Antibody Fv designs against an anti-sigma regulatory factor

A tyrosine on a helix of the target, an anti-sigma regulatory factor from Actinomycetota, sat at the meeting point of the starting antibody's heavy and light chains. The structures and binding outcomes described here are all predictions, with no affinity measurements behind them.

Target sequence: MSPEQVTLTVPARSEYARTVRMTASELAVRLGMAYDRIEDVRMAADEAFVYACARSGPEGTVVFQFELAGDALTMCVGPISQEQGSGSPLDDAQGRYAAFILEAVCDTFVVEPGDDGTRLRIVKRASGDEE

Starting Fv: VH: QVQLVQSGAEVKKPGSSVKVSCKASGGSFNPIFASWVRQAPGQGLEWMGGIFLPKGATNYAQKFQGRVTITADESTSTAYMELSSLRSEDTAVYYCARLFRDDDGELKEVWGKGTTVTVSS VL: QSVLTQPPSVSAAPGQKVTISCSGSSSDIDDDDISWYQQLPGTAPKLLIYDYFDRTSGIPDRFSGSKSGTSATLGITGLQTGDEADYYCGTDAFFPEFDGVFGGGTKLTVL

This is the structural model for those sequences.
């Protein structure tokens, strides 16, 4: 079966966190994830959105690209600009907490630097290991 | 606003155990961490340990490893800290602190008012 | 291992300014984010400053944080008698990697 893709672009404002969370949650349900894994997906979407939102400026947008392939949900978030003066996208305290949370609740979390900004790649599987 | 309500003061004998509770109430939130910090009379703040609430993973300060147990009950929004083999040096105020996200996704840090534990013979 | 060192006390008159230093005993302090807490007598600590510079919501701008080399500094201008408290620097209060989450504390007296 070919991968299915969903792209969500929202304003970089906190009131859109629910839209992101509900979209990620619905896609996790479609993959047949158990409740605790859907909760992990919600938390991951929240962390990624808040991190990206804080770095996008007041008129920016946040882009989530979702991919459903096999039993996995992949979320690619970005590009995320570095307007907030940090040398690395995950060096500040909020970035360290976001990284910790994403590492703890996701099967894969990768930070991808690029010419136009940083992208977060996050994978959660329906049948992954629990820690 | 989220408030942390801690259990009441305790007087304990050396060699016994104490279990302090910390209930979060007020408002909607997405819990992340709870921590326990103590302060002996006239002394500074001393971190004891914490728990990552979504997965129950704990981390304890080396000084307390083997004597402290931190747990949480998400259904009641309550975290617990149990300290065993009490000594007079454990006389202190025991604070809980929480890190959570509010409905707007903002990280918030809130502290309880403390629980006084007195260990005397 | 990392140890955060603060002066045990500082004092100044109302309306003056004061600074409180926080120094690491290891080179890793530059990699850690430093927070500042105020503890008024008989109360729980309150977070003033995080990430060296950022005031929490509701904290007046006469409280400021700065960083220089292996030191963090809390600055308080326009001192008021209500600022008399203990002040702690600290790293991560929730999931620290190393010892010395809190400095030893600094007692501020407003004379």
């Amino acid at each position: 079966m070919s991968p299915e893709q969903v792209t969500l672009t929202v304003p970089a404002r906190s009131e859109y966190a629910r839209t992101v969370r509900m979209t990620a949650s619905e896609l996790a349900v479609r993959l047949g994830m158990a409740y605790d894994r859907i909760e992990d997906v919600r938390m991951a979407a929240d962390e990624a959105f808040v991190y990206a939102c804080a770095r996008s400026g007041p008129e920016g947008t946040v882009v989530f690209q979702f991919e459903l392939a096999g039993d996995a949900l992949t979320m690619c978030v970005g590009p995320i600009s570095q307007e907030q003066g940090s040398g690395s996208p995950l060096d500040d305290a909020q970035g360290r907490y976001a990284a910790f949370i994403l590492e703890a609740v996701c099967d894969t979390f990768v930070v991808e630097p690029g010419d136009d900004g940083t992208r977060l790649r996050i994978v959660k599987r329906a049948s992954g290991d629990e820690e | 606003q989220v408030q942390l309500v801690q259990s009441g003061a305790e007087v304990k004998k050396p060699g016994s155990s104490v279990k302090v509770s910390c209930k979060a109430s007020g408002g909607s939130f997405n819990p992340i961490f709870a921590s326990w910090v103590r302060q002996a009379p006239g002394q500074g703040l001393e971190w004891m340990g914490g728990i990552f609430l979504p997965k129950g993973a704990t981390n304890y300060a080396q000084k307390f490893q083997g004597r402290v147990t931190i747990t949480a009950d998400e259904s009641t929004s309550t975290a617990y800290m149990e300290l065993s083999s009490l000594r007079s040096e454990d006389t202190a105020v025991y604070y809980c602190a929480r890190l959570f996200r509010d409905d707007d996704g903002e990280l918030k840090e809130v502290w309880g008012k403390g629980t006084t534990v007195t260990v005397s013979s | 291992q990392s140890v955060l060192t603060q002066p045990p006390s500082v004092s100044a008159a109302p309306g003056q300014k004061v600074t409180i230093s926080c120094s690491g005993s290891s080179s890793d302090i530059d990699d850690d984010d430093i927070s500042w807490y105020q503890q008024l007598p008989g109360t729980a600590p309150k977070l003033l400053i995080y990430d060296y510079f950022d005031r929490t919501s509701g904290i007046p701008d006469r409280f400021s944080g700065s960083k220089s080399g292996t030191s963090a500094t809390l600055g308080i201008t326009g001192l008021q008698t209500g600022d008399e408290a203990d002040y702690y620097c600290g790293t991560d209060a929730f999931f620290p990697e190393f010892d010395g989450v809190f400095g030893g504390g600094t007692k501020l007296t407003v004379l």

Numbering runs sequentially along each chain rather than by an antibody scheme. Antibody residues are labelled heavy-chain or light-chain; all others belong to the target.

That tyrosine, Tyr97, was surrounded by heavy-chain Phe33, Leu99 and Leu107, and hydrogen-bonded to light-chain Asp92. Beside it, Phe100, Ile101, Ala104 and Val105 formed a hydrophobic patch under heavy-chain Phe52. Asp40 and Glu47 made salt bridges with heavy-chain Lys55 and Arg101, respectively. Each design was built from and compared with the reference, the best design up to that point.

1. The first design combined heavy-chain A57K with light-chain D32Y and D99S, and the predicted effect was positive. None of the original side chains had held a lasting contact with the target. Of the replacements, only light-chain Tyr32, in CDR-L1, reached it, grazing Arg96, while light-chain Asp33 lost its hydrogen bond to the Ala93 backbone. These contacts do not explain the gain. All three edits were carried into the new reference.

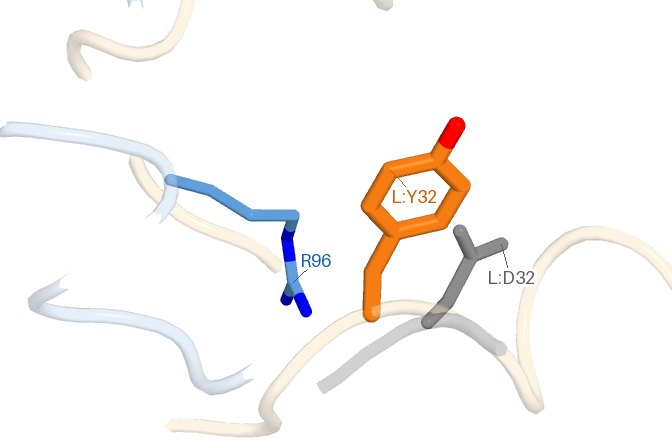
Light-chain D32Y beside target Arg96, with the old side chain gray, the new one orange and target residues blue. Only one of the repeated predictions is pictured each time, with dashes for its possible hydrogen bonds; some don't hold up in repeat predictions, and the text doesn't count them.

2. Light-chain D92E and E97G, both in CDR-L3, gave a design inferior by the score. Light-chain Asp92 had rested against Tyr97 and hydrogen-bonded to it, and the glutamate did neither. Light-chain position 97 made no contact before or after. Glutamate keeps the charge but adds a methylene, so the Tyr97 interaction probably depended on exact reach. The reference stood.

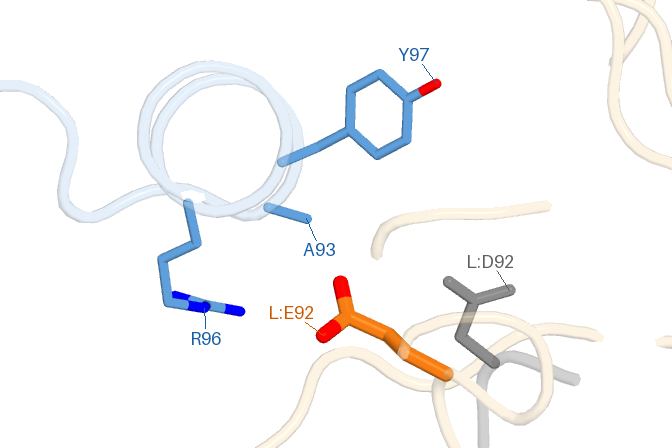
Light-chain D92E with target Ala93, Arg96 and Tyr97.

3. With heavy-chain P54D and K55R and light-chain D31G, the predicted effect was strongly negative. In CDR-H2, heavy-chain Pro54 had lain against Met43; the aspartate gave that up and put a negative charge near Asp40, a likely source of repulsion. Heavy-chain Arg55 kept the Asp40 salt bridge, remained near the positive Lys124, and traded contact with Val105 for a hydrogen bond to the Ala104 backbone. Light-chain Gly31 preserved a backbone hydrogen bond to Arg96. The edits were dropped.

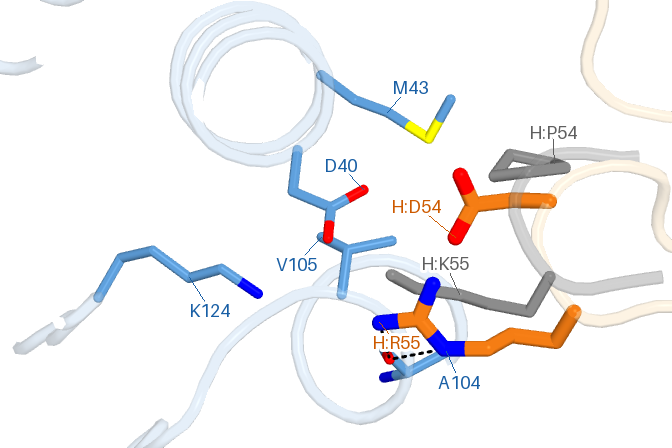
Heavy-chain K55R and P54D with target Asp40, Met43, Ala104, Val105 and Lys124.

4. Heavy-chain F52I and D103Y, together with light-chain P96I, proved far inferior by the score. Heavy-chain Phe52 had spanned Phe100, Ala104 and Val105, whereas isoleucine reached only Phe100, suggesting that this patch suits a broad ring. Heavy-chain Tyr103 lost the aspartate's salt bridge to Arg18 and its backbone hydrogen bond to Arg21. The Fv shifted, and light-chain Ile96 met Ala93, Arg96 and Tyr97 where the proline had met Phe100. The reference was retained.

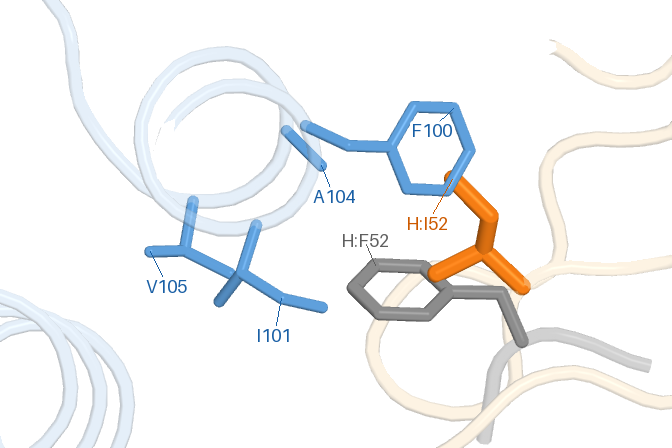
Heavy-chain F52I with target Phe100, Ile101, Ala104 and Val105.

5. For heavy-chain E106Y with light-chain F98P, the predicted effect was strongly positive. In CDR-H3, heavy-chain Glu106 had only brushed Ser14. The tyrosine hydrogen-bonded to Ser14 and lay against it and the loop residues Pro89 and Leu90, a setting suited to a ring with a polar tip. Heavy-chain Arg101 and Leu107 also gained hydrogen bonds to Gln94, and heavy-chain Ile32 reached Met43. Light-chain position 98 stayed out of contact, so the tyrosine is the likelier cause, although the proline may have helped shape CDR-L3. This design became the reference.

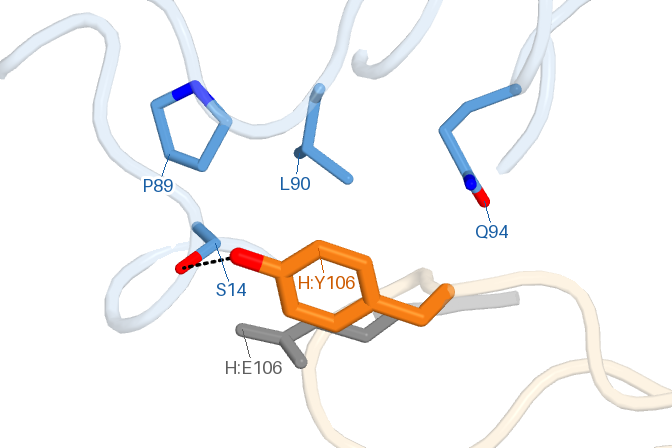
Heavy-chain E106Y with target Ser14, Pro89, Leu90 and Gln94.

6. Heavy-chain D104R and light-chain F95Y left the design far inferior by the score. Heavy-chain Asp104 had nestled against Ser14, and the arginine hydrogen-bonded there instead, but neighbouring heavy-chain Asp103 lost the salt bridge it now had with Arg21. Extra positive charge may be unwelcome near Arg18 and Arg21. Light-chain Tyr95 also lost the phenylalanine's contact with Phe100, perhaps because its hydroxyl fitted poorly there. Neither edit was kept.

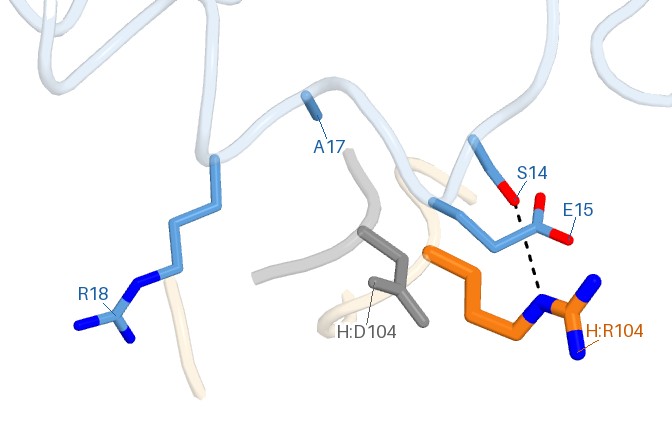
Heavy-chain D104R with target Ser14, Glu15, Ala17 and Arg18.

7. The predicted effect of heavy-chain L99Q and L107F was sharply negative. Both CDR-H3 leucines had pressed on Tyr97. The polar glutamine lost that contact, and the phenylalanine just skimmed the ring, giving up Arg96 and Gln94, including the backbone hydrogen bond. Heavy-chain Arg101 lost its bond to Gln94 too. The space around Tyr97 seemed to need both nonpolar character and the shape of leucine. The reference remained.

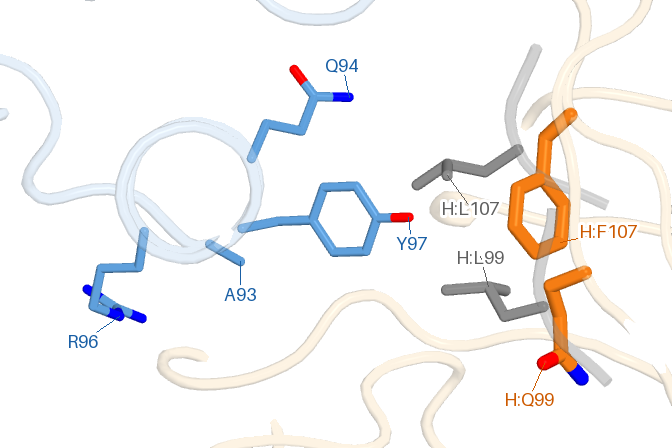
Heavy-chain L107F and L99Q with target Ala93, Gln94, Arg96 and Tyr97.

8. Enlarging two aromatics, through heavy-chain F33W and light-chain F94Y, had a large negative predicted effect. Heavy-chain Phe33, in CDR-H1, had touched both Tyr97 and Phe100; tryptophan held neither, and heavy-chain Leu99 also came away from Tyr97. Light-chain Tyr94 lost the phenylalanine's faint contact with that residue. The indole was probably too large, and new polar contacts to Asp46 and Arg96 did not compensate. Both edits were discarded.

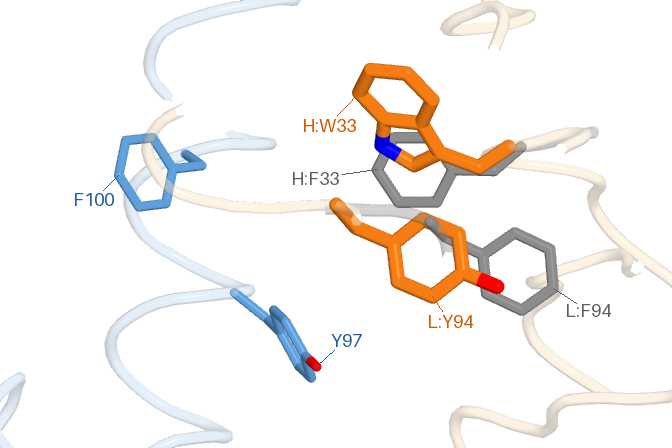
Heavy-chain F33W and light-chain F94Y with target Tyr97 and Phe100.

9. Heavy-chain D103E, Y106H and L107P together were much inferior by the score. The glutamate only grazed Arg21, without the aspartate's salt bridge or backbone hydrogen bond. The histidine kept a trace of contact with Ser14 but none with Pro89 or Leu90. The proline lost all of the leucine's contacts; lacking an amide hydrogen, it also cannot donate a backbone hydrogen bond. The Fv moved on the target, and the reference was unchanged.

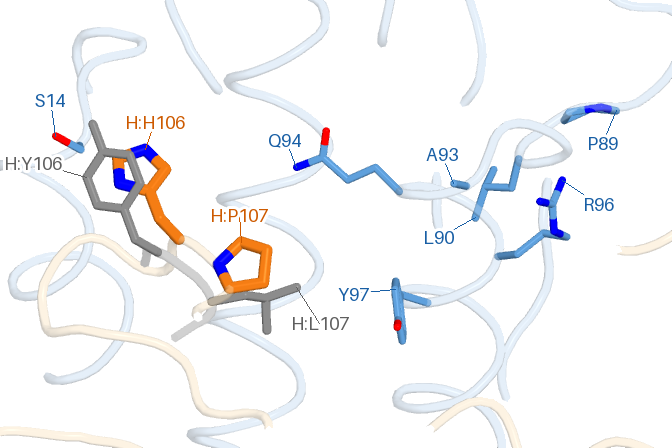
Heavy-chain Y106H and L107P with target Ser14, Pro89, Leu90, Ala93, Gln94, Arg96 and Tyr97.

10. Next came heavy-chain I32L and D104A, whose predicted effect was negative. Heavy-chain Ile32 had bridged Met43 and Ile101, while leucine, branching one carbon farther out, kept only Ile101. Heavy-chain Ala104 replaced the aspartate's firm contact with Ser14 by glancing ones with Ser14, Ala17 and Leu90. Either loss of fit could account for the result, and the edits were set aside.

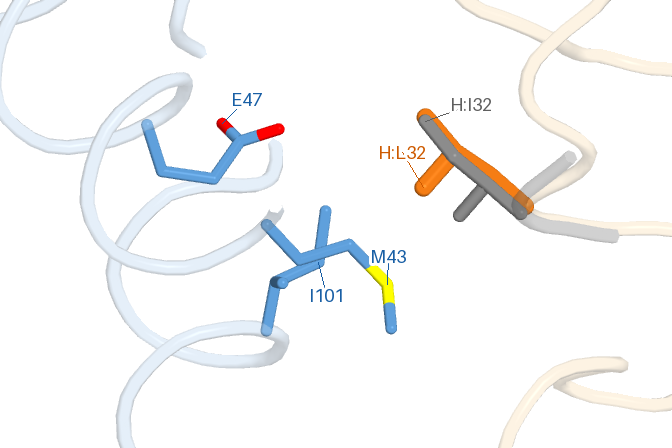
Heavy-chain I32L with target Met43, Glu47 and Ile101.

11. Pairing heavy-chain D103E with light-chain D51W produced a design far inferior by the score. The glutamate kept the backbone hydrogen bond to Arg21 but moved its salt bridge to Arg18. In CDR-L2, the tryptophan reached Ala93, Gln94 and Tyr97, where the aspartate had made no stable contact. Meanwhile heavy-chain Ile32 left Ile101, heavy-chain Asp104 left Ser14, and heavy-chain Arg101 lost its bond to Gln94. The added bulk may have unsettled the existing fit. The reference held.

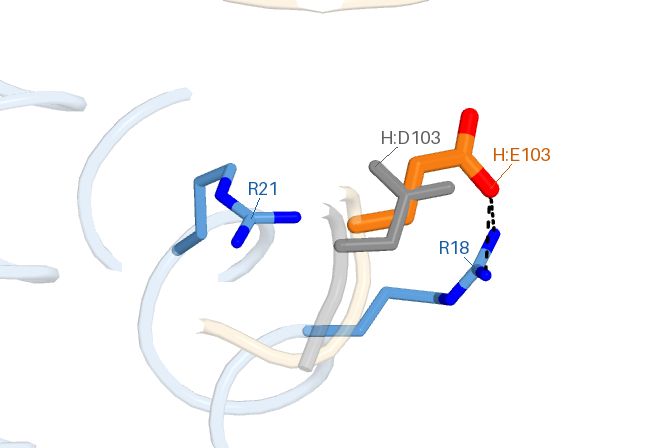
Heavy-chain D103E with target Arg18 and Arg21.

12. Heavy-chain L107I with light-chain D51M and F95I had a strongly negative predicted effect. Heavy-chain Ile107 retained Gln94 and Tyr97 but lost Arg96. Light-chain Met51 made new contacts with the target's Asp92, Ala93 and Arg96, and light-chain Ile95 touched Tyr97 as well as Phe100. However, the Fv was displaced, losing hydrogen bonds to Gln94 and Arg21 from heavy-chain Arg101 and Asp103. New nonpolar contacts again appeared to cost established ones, and nothing was carried forward.

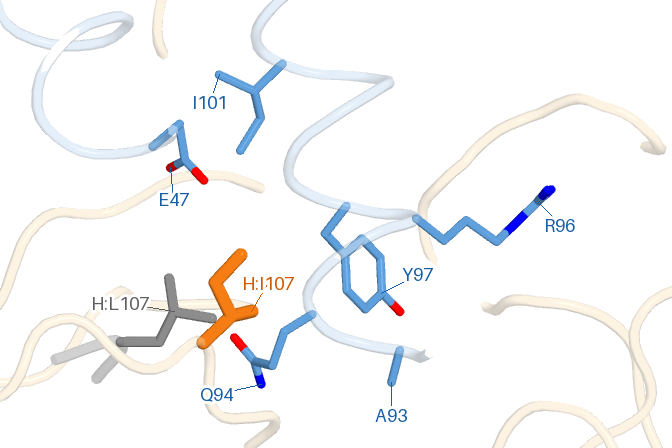
Heavy-chain L107I with target Glu47, Ala93, Gln94, Arg96, Tyr97 and Ile101.

13. By the score, the design with heavy-chain L99P and Y106W was far inferior. The proline still touched Tyr97, but the tryptophan abandoned Ser14, Pro89 and Leu90 and merely brushed Gln94. As the Fv repositioned, heavy-chain Ile32 lost Met43 and Ile101. Tryptophan lacks tyrosine's terminal hydroxyl, and proline may have distorted the base of CDR-H3. The reference stayed in place.

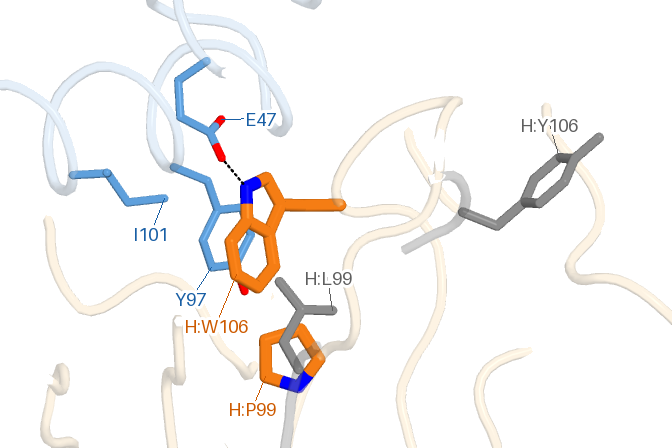
Heavy-chain Y106W and L99P with target Glu47, Tyr97 and Ile101, the old binder superposed on the new pose.

14. The predicted effect was negative for heavy-chain P54A and Y106I with light-chain D92L. The alanine lost Met43 and only skimmed Val105. The isoleucine exchanged the tyrosine's contacts for a faint one with Gln94, and the leucine, unable to hydrogen-bond through its side chain, left Tyr97. In the altered pose, heavy-chain Lys55 gained a hydrogen bond to the Ala104 backbone. The contacts do not clearly explain why the penalty was not larger. These edits were not adopted.

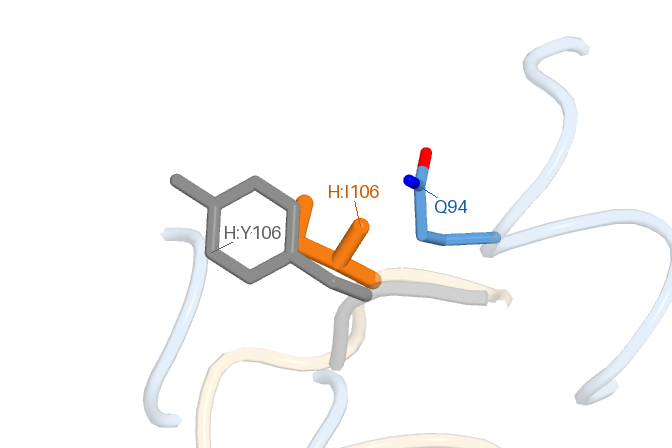
Heavy-chain Y106I with target Gln94, the old binder superposed on the new pose.

15. Heavy-chain R101N and L107Q had a large negative predicted effect. The arginine had formed a salt bridge with Glu47, lain against Val50 and hydrogen-bonded to the Gln94 backbone; the short, neutral asparagine did none of this. The glutamine likewise lost the leucine's hold on Gln94, Arg96 and Tyr97. The Fv adopted a different pose altogether, suggesting that one or both residues had anchored it. The reference was kept.

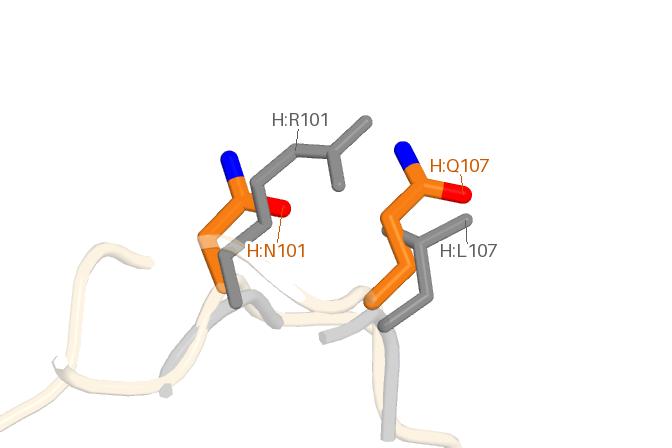
Heavy-chain R101N and L107Q, with the old binder superposed on the new pose and no target residue near enough to draw.

The best design overall was design 5, far superior to the start by the score and with a confidently predicted interface. It carried heavy-chain A57K and E106Y and light-chain D32Y, F98P and D99S.

Final Fv: VH: QVQLVQSGAEVKKPGSSVKVSCKASGGSFNPIFASWVRQAPGQGLEWMGGIFLPKGKTNYAQKFQGRVTITADESTSTAYMELSSLRSEDTAVYYCARLFRDDDGYLKEVWGKGTTVTVSS VL: QSVLTQPPSVSAAPGQKVTISCSGSSSDIDDYDISWYQQLPGTAPKLLIYDYFDRTSGIPDRFSGSKSGTSATLGITGLQTGDEADYYCGTDAFFPEPSGVFGGGTKLTVL

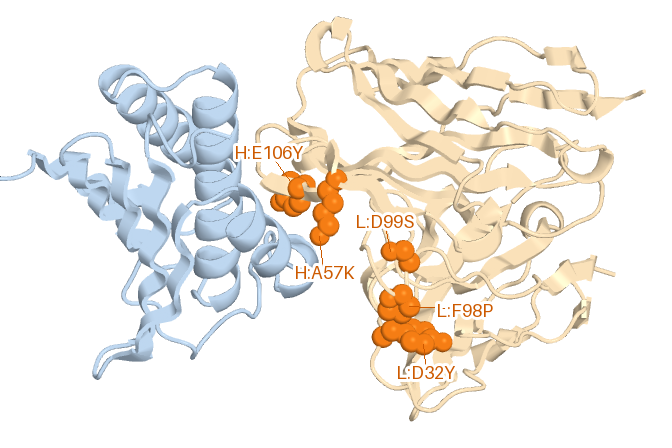
The final complex, with the target pale blue, the binder pale orange and side chains that differ from the start as orange spheres.

Because edits always came in groups, the preferences at single positions are inferences. The predictions favor a close nonpolar fit around Tyr97 and Phe100, from heavy-chain Phe33, Leu99 and Leu107 and light-chain Phe95, with the short light-chain Asp92 hydrogen-bonding to Tyr97. They favor heavy-chain Phe52 across Phe100, Ala104 and Val105, and heavy-chain Ile32 and Pro54 against Met43. Around this core, they favor complementary charges: heavy-chain Lys55 for Asp40, Arg101 for Glu47, and Asp103 for Arg21. At heavy-chain position 106 they favor tyrosine, whose ring and hydroxyl suit Ser14, Pro89 and Leu90.

They disfavor larger rings or polar replacements for the nonpolar residues around Tyr97, an acid near Asp40, extra positive charge near Arg18 and Arg21, prolines at heavy-chain positions 99 and 107, and bulky hydrophobic residues at light-chain position 51.